# Antibody substitutions against a Eubacteriales cytoplasmic protein

The target was a cytoplasmic protein from Eubacteriales, or possibly one domain of it.

Target sequence: MKIKDLLPIGSIVRLQNGQKRLMITGVLQSKEDELDKQYDYLGILYPEGHIGGDFQYLFNHEDIDEIVFRGYEDQERQVFLNKLVGLYHQ

Starting antibody Fv, numbered sequentially along each chain: VH: EVQLLESGGGLVQPGGSLRLSCAASGFIFDVLAMSWVRQAPGKGLEWVSTISYDGSNTYDAESVKGRFTISRDNSKNTLYLQMNSLRAEDTAVYYCAKGSDVPGAVRLSAKDDPWGQGTLVTVSS VL: QSALTQPRSVSGSPGQSVTISCTGTRSDISNYASLSWYQQHPGKAPKVIIYDASHRPSGVPDRFSGSKSGNTASLTISGLQAEDEADYYCSAYERGKWLFGGGTKVTVL

The predicted pose of the binder on its target:
């Protein structure tokens, strides 16, 4: 997965074999107890939002079946993506 | 504290009916799929049926299809299993358990996902 | 017949490690299945000890570890203790369907 191809935060997606939609709230995330494994996205339930730690989900772009809504993009976001490319050499 | 409390089990004759209930508390019920899983005496765990978070989809094991109907009332945080045309092989402890409508994703953090203590259904003449 | 294959029993002495395999078809243990392991003591409800293939819920000792390779999930219990004597079930959850292994009895010698 190239960093330039990451979905913007605020995107609403549905995963393979899932029915509940998620909103993407973070990118390039790891669990505390598994720091050597990185996931493309962190998401929360749509439309409920942040309703507790048990409802925050890590997943990868290939897990997405449907992009329901592509989040907001602007130049500020592009600057952020360029910083990520430098940090992760992607 | 997450709690799941099954009820409605009992002794019933073959061909009879029972309705099981599962009262849920301590979590947000209507964002999760819910399942029934059973265990015959001395046997392993067997999935019975699943219902999506909003009730729009149900999934039944082949062994119970057409005889059992899973349902939910999200306003009462309650899961149900209507069991008809009961057979001796349906004798088991019935558990309700949380499912997922976000399969394949990894939870960032999780507390224990407890099951209930189950309710015994005995189908015997 | 269970859809996931586990050995019927395994045993070990206190302090040793035991490993329980759980093997399915490609569709049973796919990249999209949620893999879990359950511990069940006699007369008790099952308790989840591994979720999402390799993660422990809070309160589960770190001597329990899970992994997945291909169509096989594995549960390892290191530093085996008497209270680990129980039945262990693997499961795969996908598309509302929940597949269980036949269970493995762990005996502590």
């Amino acid at each position: 997965m190239k960093i330039k191809d990451l979905l913007p935060i605020g995107s609403i997606v549905r995963l393979q074999n899932g029915q509940k939609r998620l909103m993407i709230t973070g990118v390039l995330q790891s669990k505390e107890d598994e720091l050597d494994k990185q996931y493309d996205y962190l998401g929360i339930l749509y439309p409920e939002g942040h309703i507790g730690g048990d409802f925050q989900y890590l997943f990868n772009h290939e897990d997405i079946d449907e992009i329901v809504f592509r989040g907001y993009e602007d130049q500020e976001r592009q600057v952020f993506l360029n910083k990520l490319v430098g940090l992760y050499h992607q | 504290e997450v709690q799941l409390l099954e009820s409605g089990g009992g002794l019933v004759q073959p061909g009879g009916s029972l309705r099981l209930s599962c009262a849920a508390s301590g979590f947000i019920f209507d964002v999760l799929a819910m399942s029934w899983v059973r265990q015959a005496p001395g046997k392993g765990l067997e999935w019975v049926s699943t219902i999506s978070y909003d009730g729009s989809n149900t999934y039944d094991a082949e062994s119970v299809k057409g005889r059992f109907t899973i349902s939910r009332d999200n306003s009462k945080n309650t899961l149900y299993l209507q069991m008809n045309s009961l057979r001796a092989e349906d004798t088991a402890v019935y558990y309700c358990a949380k499912g997922s409508d976000v399969p394949g994703a990894v939870r960032l953090s999780a507390k224990d996902d407890p099951w209930g203590q189950g309710t015994l259904v005995t189908v015997s003449s | 017949q269970s859809a996931l294959t586990q050995p019927r029993s395994v045993s070990g002495s206190p302090g040793q490690s035991v490993t329980i395999s759980c093997t399915g078809t490609r569709s049973d243990i796919s990249n999209y299945a949620s893999l879990s392991w359950y511990q069940q003591h006699p007369g008790k409800a099952p308790k989840v000890i591994i979720y999402d293939a390799s993660h422990r819920p809070s309160g589960v000792p770190d001597r329990f570890s899970g992994s997945k390779s291909g169509n096989t999930a594995s549960l390892t219990i290191s530093g085996l203790q008497a209270e680990d004597e129980a039945d262990y079930y693997c499961s795969a959850y996908e598309r509302g369907k929940w597949l269980f292994g036949g269970g493995t009895k762990v005996t502590v010698l």

Every structure and outcome here reflects a model's prediction, not an experimental result.

## CDR-H3 along the target's strands

Giving the starting design heavy-chain G104A resulted in a predicted improvement in binding. The glycine, in CDR-H3, had made no steady contact, whereas the alanine packed against L15 on a target strand. A methyl group can bury a little hydrophobic surface and restrain a flexible loop. This apparently outweighed the loss of hydrogen bonds from heavy-chain K111 to target D54 and from light-chain R95 to target N17. The mutant became the baseline.

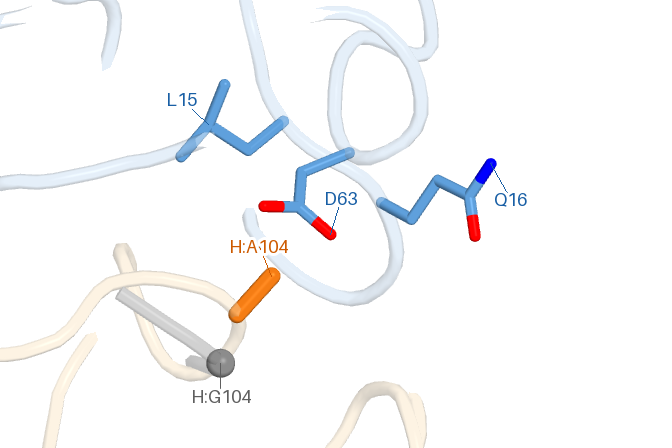
Heavy-chain G104A near target L15, Q16 and D63, with the old side chain gray, the new one orange and target residues blue. In every panel, a dashed line is a polar contact in that particular model; a bond that most other predictions lack is treated as absent in the text.

The computed outcome for heavy-chain V106R, A110N and K111T together was a loss against the baseline. R106 kept the valine's packing on target Y39 and its backbone hydrogen bond with target L58, and T111 touched target D54 as the lysine had. N110 added hydrogen bonds to target K31 and D33, while heavy-chain V102 left target L15. Removing a positive charge beside an aspartate, or adding one near target K31, may have been costly, but the contacts showed no clear cause. The baseline stayed.

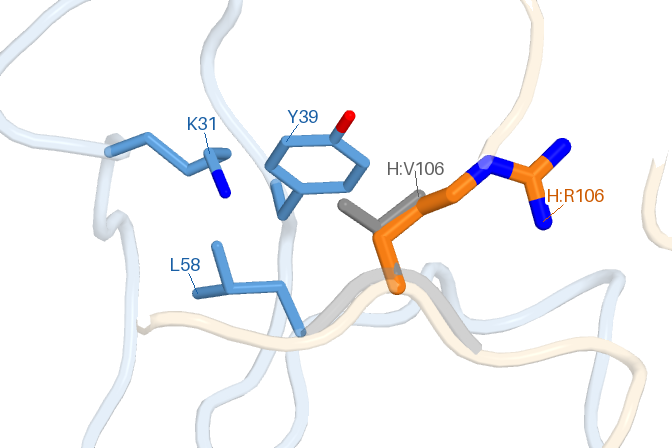
Heavy-chain V106R with target K31, Y39 and L58.

The complex bearing heavy-chain A110N alone was predicted to be about as tight as the baseline's. The alanine had no steady partner, and the asparagine again bonded to target K31 and D33. Such bonds on an exposed loop may do little more than replace bonds to water. The substitution was not kept here, but it suggested that the previous loss involved V106R, K111T or both.

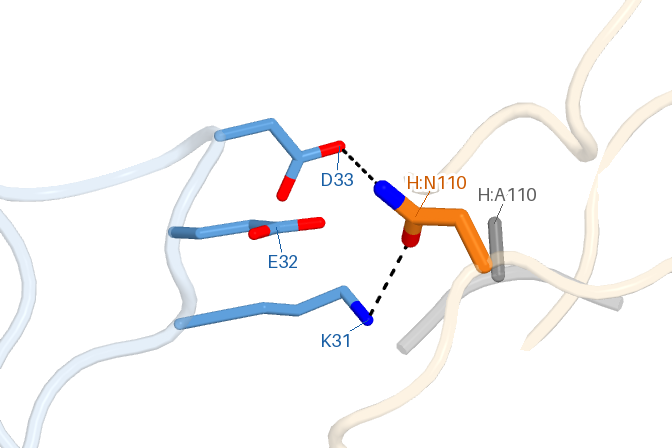
Heavy-chain A110N beside target K31, E32 and D33.

## The light-chain edge and the loop anchors

With light-chain S54E, E94N and R95P, the predicted affinity rose. In CDR-L2, a serine that grazed target E34 became a glutamate close to that like charge, normally an unfavorable arrangement. In CDR-L3, N94 gave up a faint contact with target N17, and P95 only brushed that residue where the arginine had packed against it. Elsewhere, light-chain Y32 gained packing on target D63, and heavy-chain K111 recovered its backbone bond to target D54. The benefit may have been indirect, through loop shape. All three substitutions entered the baseline.

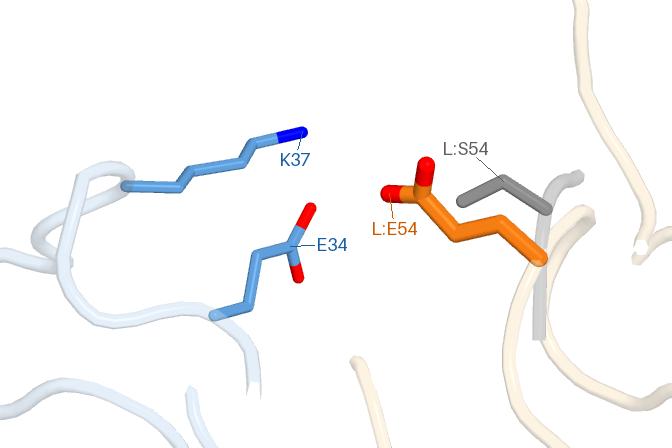
Light-chain S54E near target E34 and K37.

Introducing heavy-chain Y53S and L108P led to a large predicted loss of binding, and the model could no longer place the antibody with confidence. Y53, in CDR-H2, had rested on target Q19 and K20. L108 had packed on target Q56 and L58 while its backbone bonded to target K31 and Q56. Serine lacks the ring's surface, and proline has no backbone NH to donate for strand-like pairing, so either could have been responsible. Both were discarded.

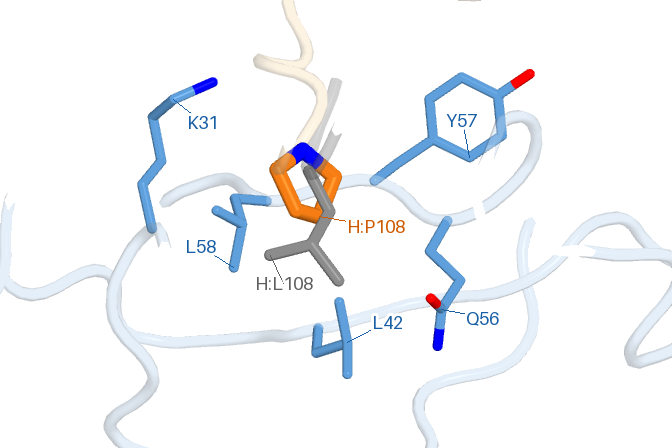
Heavy-chain L108P with target K31, L42, Q56, Y57 and L58.

For light-chain Y32H, the modelled outcome relative to the baseline was a wash. This CDR-L1 position packed on target Q16 and D63 with either side chain, suggesting that a smaller polar ring suited that polar patch equally well. The tyrosine was retained.

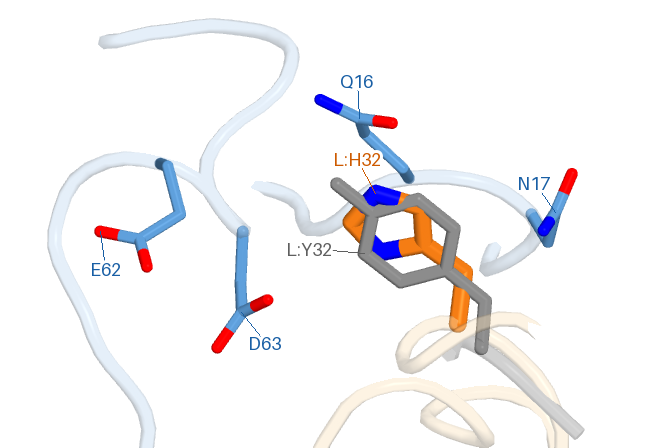
Light-chain Y32H among target Q16, N17, E62 and D63.

The mutant carrying light-chain P95R was predicted to form a looser complex than the baseline. Restoring the original arginine restored packing on target N17, and heavy-chain V102 gained contact with target L15, though heavy-chain Y53 slipped off target Q19. This reversion isolated one of the three earlier light-chain substitutions and showed that the proline helped in this background, perhaps by holding CDR-L3 in a useful shape. P95 stayed.

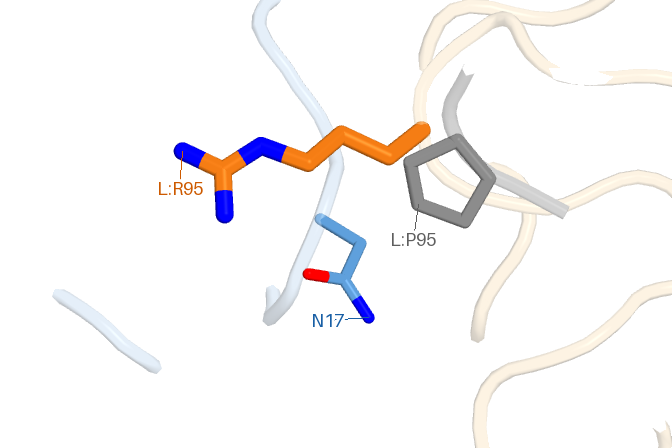
Light-chain P95R beside target N17.

## Around target Q19 and K20

With heavy-chain D101Y, the computed affinity fell sharply. The CDR-H3 aspartate had paired its backbone with those of target Q19 and K20 and packed against K20. The tyrosine bonded to and packed on Q19 alone, and neighboring heavy-chain V102 also lost K20. A small acidic side chain probably suited the lysine's surroundings and let the backbones align, which a bulky neutral ring did less well. D101 was kept.

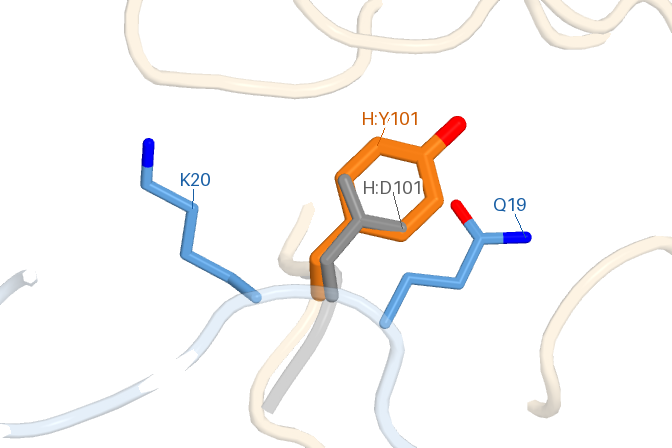
Heavy-chain D101Y with target Q19 and K20.

Combining heavy-chain D101T and A105V with light-chain P95Y produced a steep drop in predicted binding. T101 still touched target K20 but lost the backbone pairing altogether. V105 extended the alanine's packing from target Y57 to F59, and Y95 spread over target N17, G18 and Q19. Farther along CDR-H3, R107 and S109 lost their bonds to target K31 and G53, respectively. The extra packing apparently could not replace these hydrogen bonds, although no single substitution could be blamed. None was adopted.

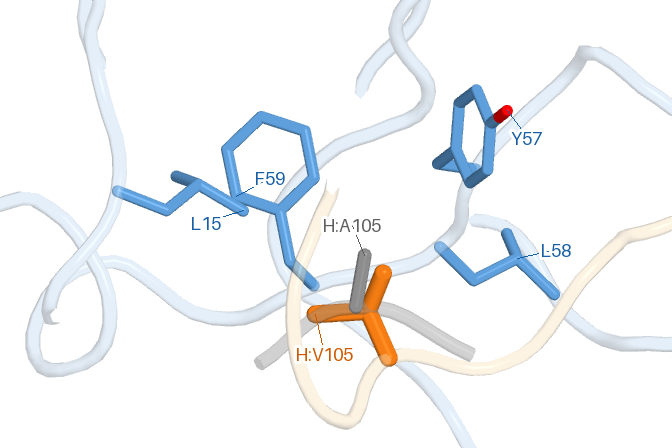
Heavy-chain A105V near target L15, Y57, L58 and F59.

## The CDR1 loops and their neighbors

Compared with the baseline, light-chain Y32P came out even in the prediction. The proline abandoned the tyrosine's contacts with target Q16 and D63. Heavy-chain P103, A104 and A105 picked up packing on target G18, D63 and F59, respectively, while heavy-chain L108 lost its backbone bond to target K31. The ring therefore seemed dispensable, possibly because CDR-H3 compensated. The baseline was unchanged.

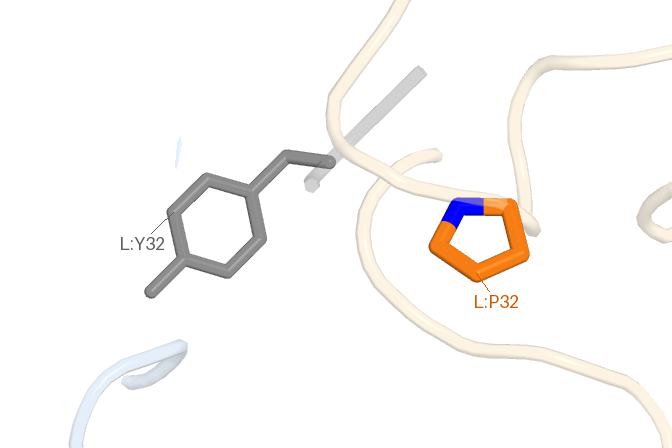
Light-chain Y32P, with the old binder laid onto the new pose and no target residue close enough to be drawn.

The complex with heavy-chain V31F and D101N was modelled as looser than the baseline's. In CDR-H1, the valine had packed on target L45, E48, I51 and F55. The phenylalanine lost L45, and nearby heavy-chain I28 lost target I51, hinting that the ring fitted this mostly hydrophobic patch poorly. N101, similar to aspartate in shape but uncharged, kept the backbone bond to target Q19 and lost the one to K20. Either change could have hurt, and both were dropped.

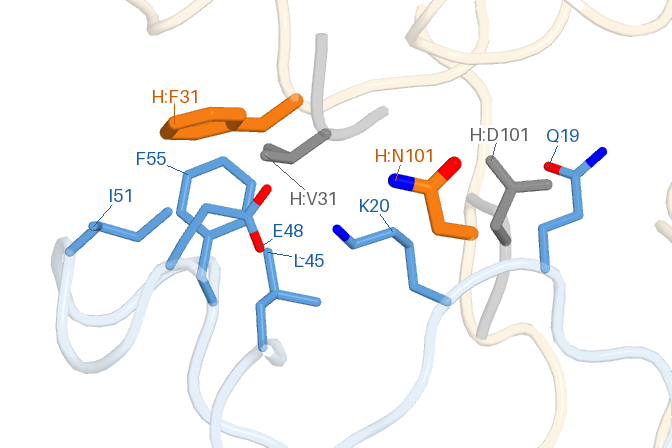
Heavy-chain V31F and D101N with target Q19, K20, L45, E48, I51 and F55.

## CDR-H2 and the middle of CDR-H3

With heavy-chain S56R and A105L, predicted affinity declined greatly. The CDR-H2 serine had only skimmed target Q19, and the arginine found no steady partner. L105 reached target L15 and F59 but left Y57, where the alanine had sat, and heavy-chain Y53 lost target Q19. The leucine may have been too large to sit in the same place, though the arginine's role was not separated. The baseline stood.

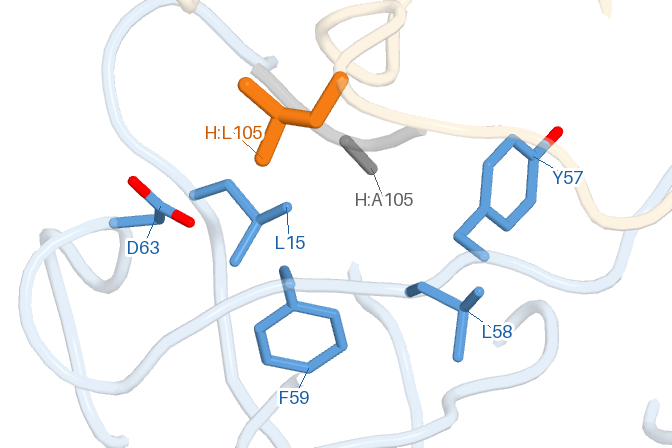
Heavy-chain A105L among target L15, Y57, L58, F59 and D63.

Making the heavy-chain Y59N substitution left predicted binding essentially unchanged. The shorter asparagine lost the tyrosine's hydrogen bond to target Q19, and heavy-chain N57 lost its bond to the same glutamine. These CDR-H2 bonds thus appeared to contribute little, perhaps because water could replace them. Y59 remained.

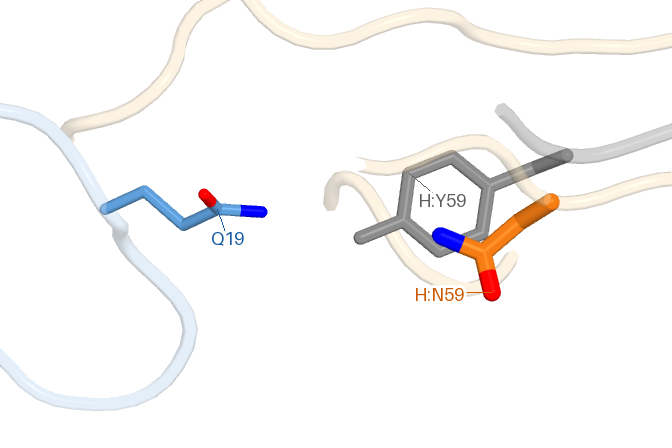
Heavy-chain Y59N near target Q19.

## The target's charged loop from K31 to K37

The predicted outcome for heavy-chain A110N with light-chain E54R was a gain over the baseline. N110 exchanged a slight touch on target D54 for the familiar bonds to target K31 and D33. R54 replaced the like-charge pairing with target E34 by packing and a salt bridge. Since A110N alone had been neutral on an earlier baseline, the charge reversal was the likelier source of the gain, though it was never tried by itself. Both were carried into the new baseline.

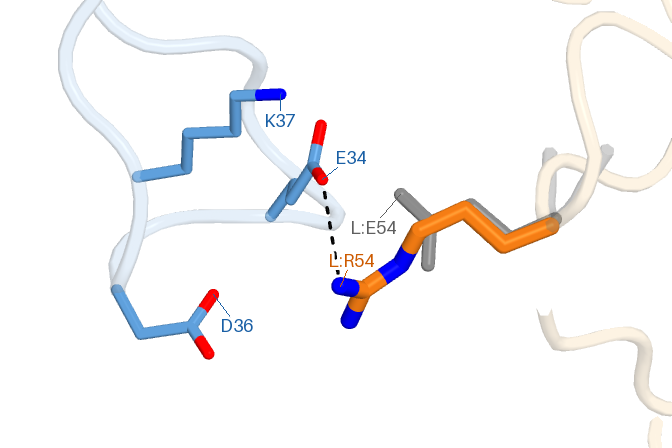
Light-chain E54R beside target E34, D36 and K37.

The mutant bearing heavy-chain A105W and light-chain H55Y was predicted to bind far more loosely than the baseline. W105 lost the alanine's contact with target Y57 and made no steady replacement. In CDR-L2, Y55 kept the histidine's packing on target K31 and its bond to E34, but packed on D33 instead of bonding to it. Like valine and leucine before it, tryptophan pointed to limited room at heavy-chain position 105, although each had come with other substitutions. Neither change was kept.

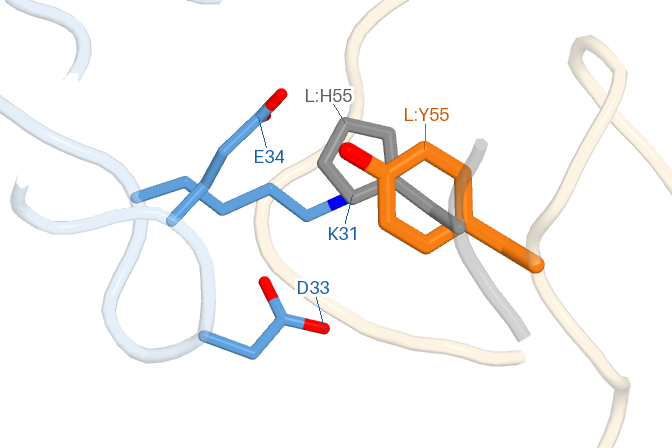
Light-chain H55Y with target K31, D33 and E34.

## Heavy-chain contacts with the target's polar loops

With heavy-chain S56A, D101N and R107G, the modelled affinity fell. A56 lacked the hydroxyl that had by now been bonding to target Q19, and other CDR-H2 contacts with that residue shifted. G107 preserved the arginine's backbone bond to target K31, though glycine may have loosened the loop. N101 again lost the backbone bond to target K20, as every replacement for this aspartate had, making it a plausible contributor. The baseline was retained.

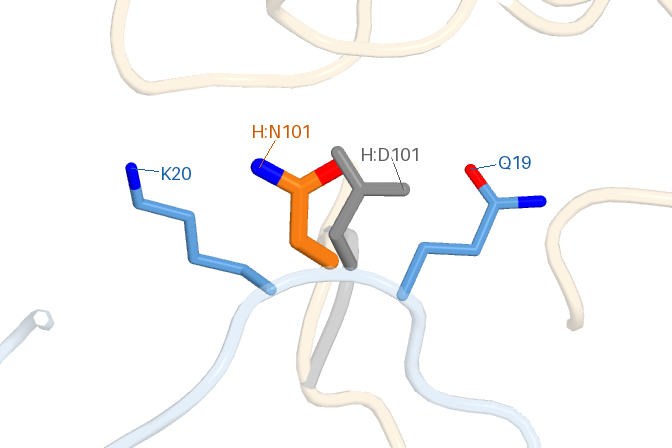
Heavy-chain D101N with target Q19 and K20.

Adding heavy-chain L32I and N110D made no appreciable difference to predicted binding. In CDR-H1, the isoleucine packed on target F55 just as the leucine had. D110 traded the asparagine's hydrogen bonds for a salt bridge with target K31, but also sat near the like charge of target D33. Attraction and repulsion may have cancelled. The mutant was set aside.

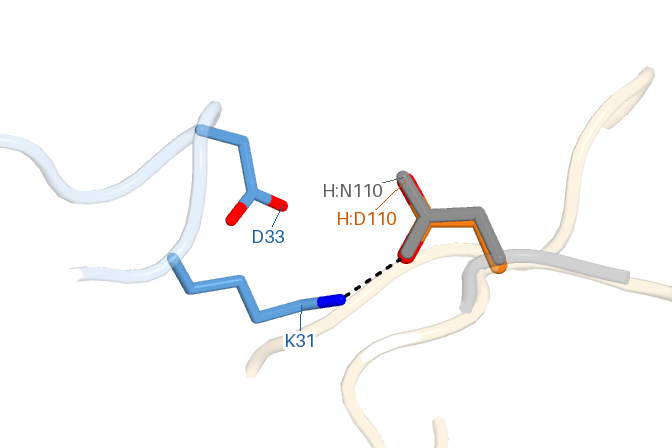
Heavy-chain N110D near target K31 and D33.

Against the baseline, the computed outcome for heavy-chain Y53W was a gain. The tryptophan packed on target Q19 and K20, as the tyrosine had, while heavy-chain S52, D54 and S56 lost their hydrogen bonds to Q19. The contacts alone did not explain the improvement, but the broader ring may have covered more of those long side chains. The substitution was kept.

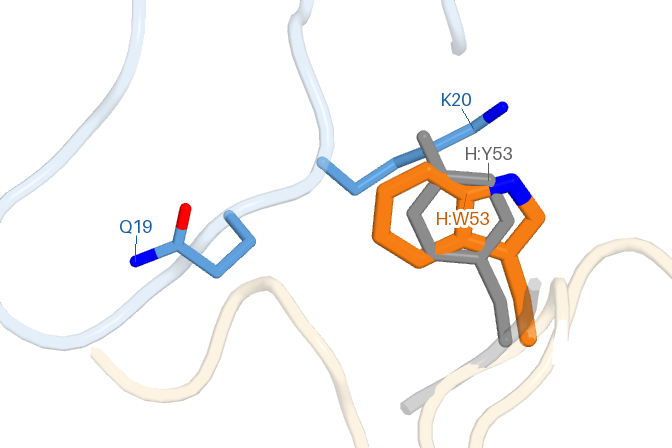
Heavy-chain Y53W against target Q19 and K20.

## The resulting interface

That mutant was the best design overall, with a confidently modelled interface and far better predicted binding than the start. It carried heavy-chain Y53W, G104A and A110N, and light-chain S54R (by way of glutamate), E94N and R95P.

Final sequence: VH: EVQLLESGGGLVQPGGSLRLSCAASGFIFDVLAMSWVRQAPGKGLEWVSTISWDGSNTYDAESVKGRFTISRDNSKNTLYLQMNSLRAEDTAVYYCAKGSDVPAAVRLSNKDDPWGQGTLVTVSS VL: QSALTQPRSVSGSPGQSVTISCTGTRSDISNYASLSWYQQHPGKAPKVIIYDARHRPSGVPDRFSGSKSGNTASLTISGLQAEDEADYYCSAYNPGKWLFGGGTKVTVL

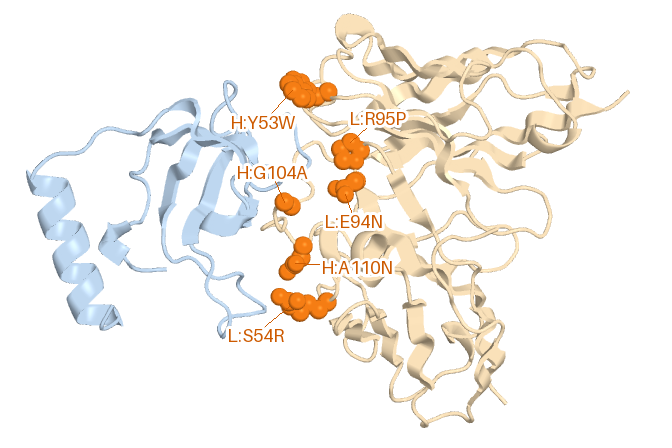
The whole final complex, with the target pale blue, the binder pale orange and side chains that differ from the start as orange spheres.

The predictions favored an interface carried by CDR-H3 backbone pairing: heavy-chain D101 with target Q19 and K20, V106 with target L58, and L108 with target Q56. They preferred aspartate at heavy-chain 101, alanine at 104 against target L15, and probably a small residue at 105 against target Y57. Aliphatic side chains at heavy-chain 28, 31 and 32 covered the target's I51 and F55 patch, and a broad aromatic at heavy-chain 53 suited target Q19 and K20. On the light chain, proline was favored at 95, and probably a positive charge at 54 facing target E34.

Light-chain 32 and heavy-chain 59 and 110 tolerated the changes tried, and exposed side-chain hydrogen bonds seemed to count for little. The predictions argued most clearly against replacing heavy-chain D101. On evidence from combined mutants only, they also argued against enlarging heavy-chain A105 or V31, shrinking the ring at heavy-chain 53, and placing proline at heavy-chain 108, where the backbone pairs with the target.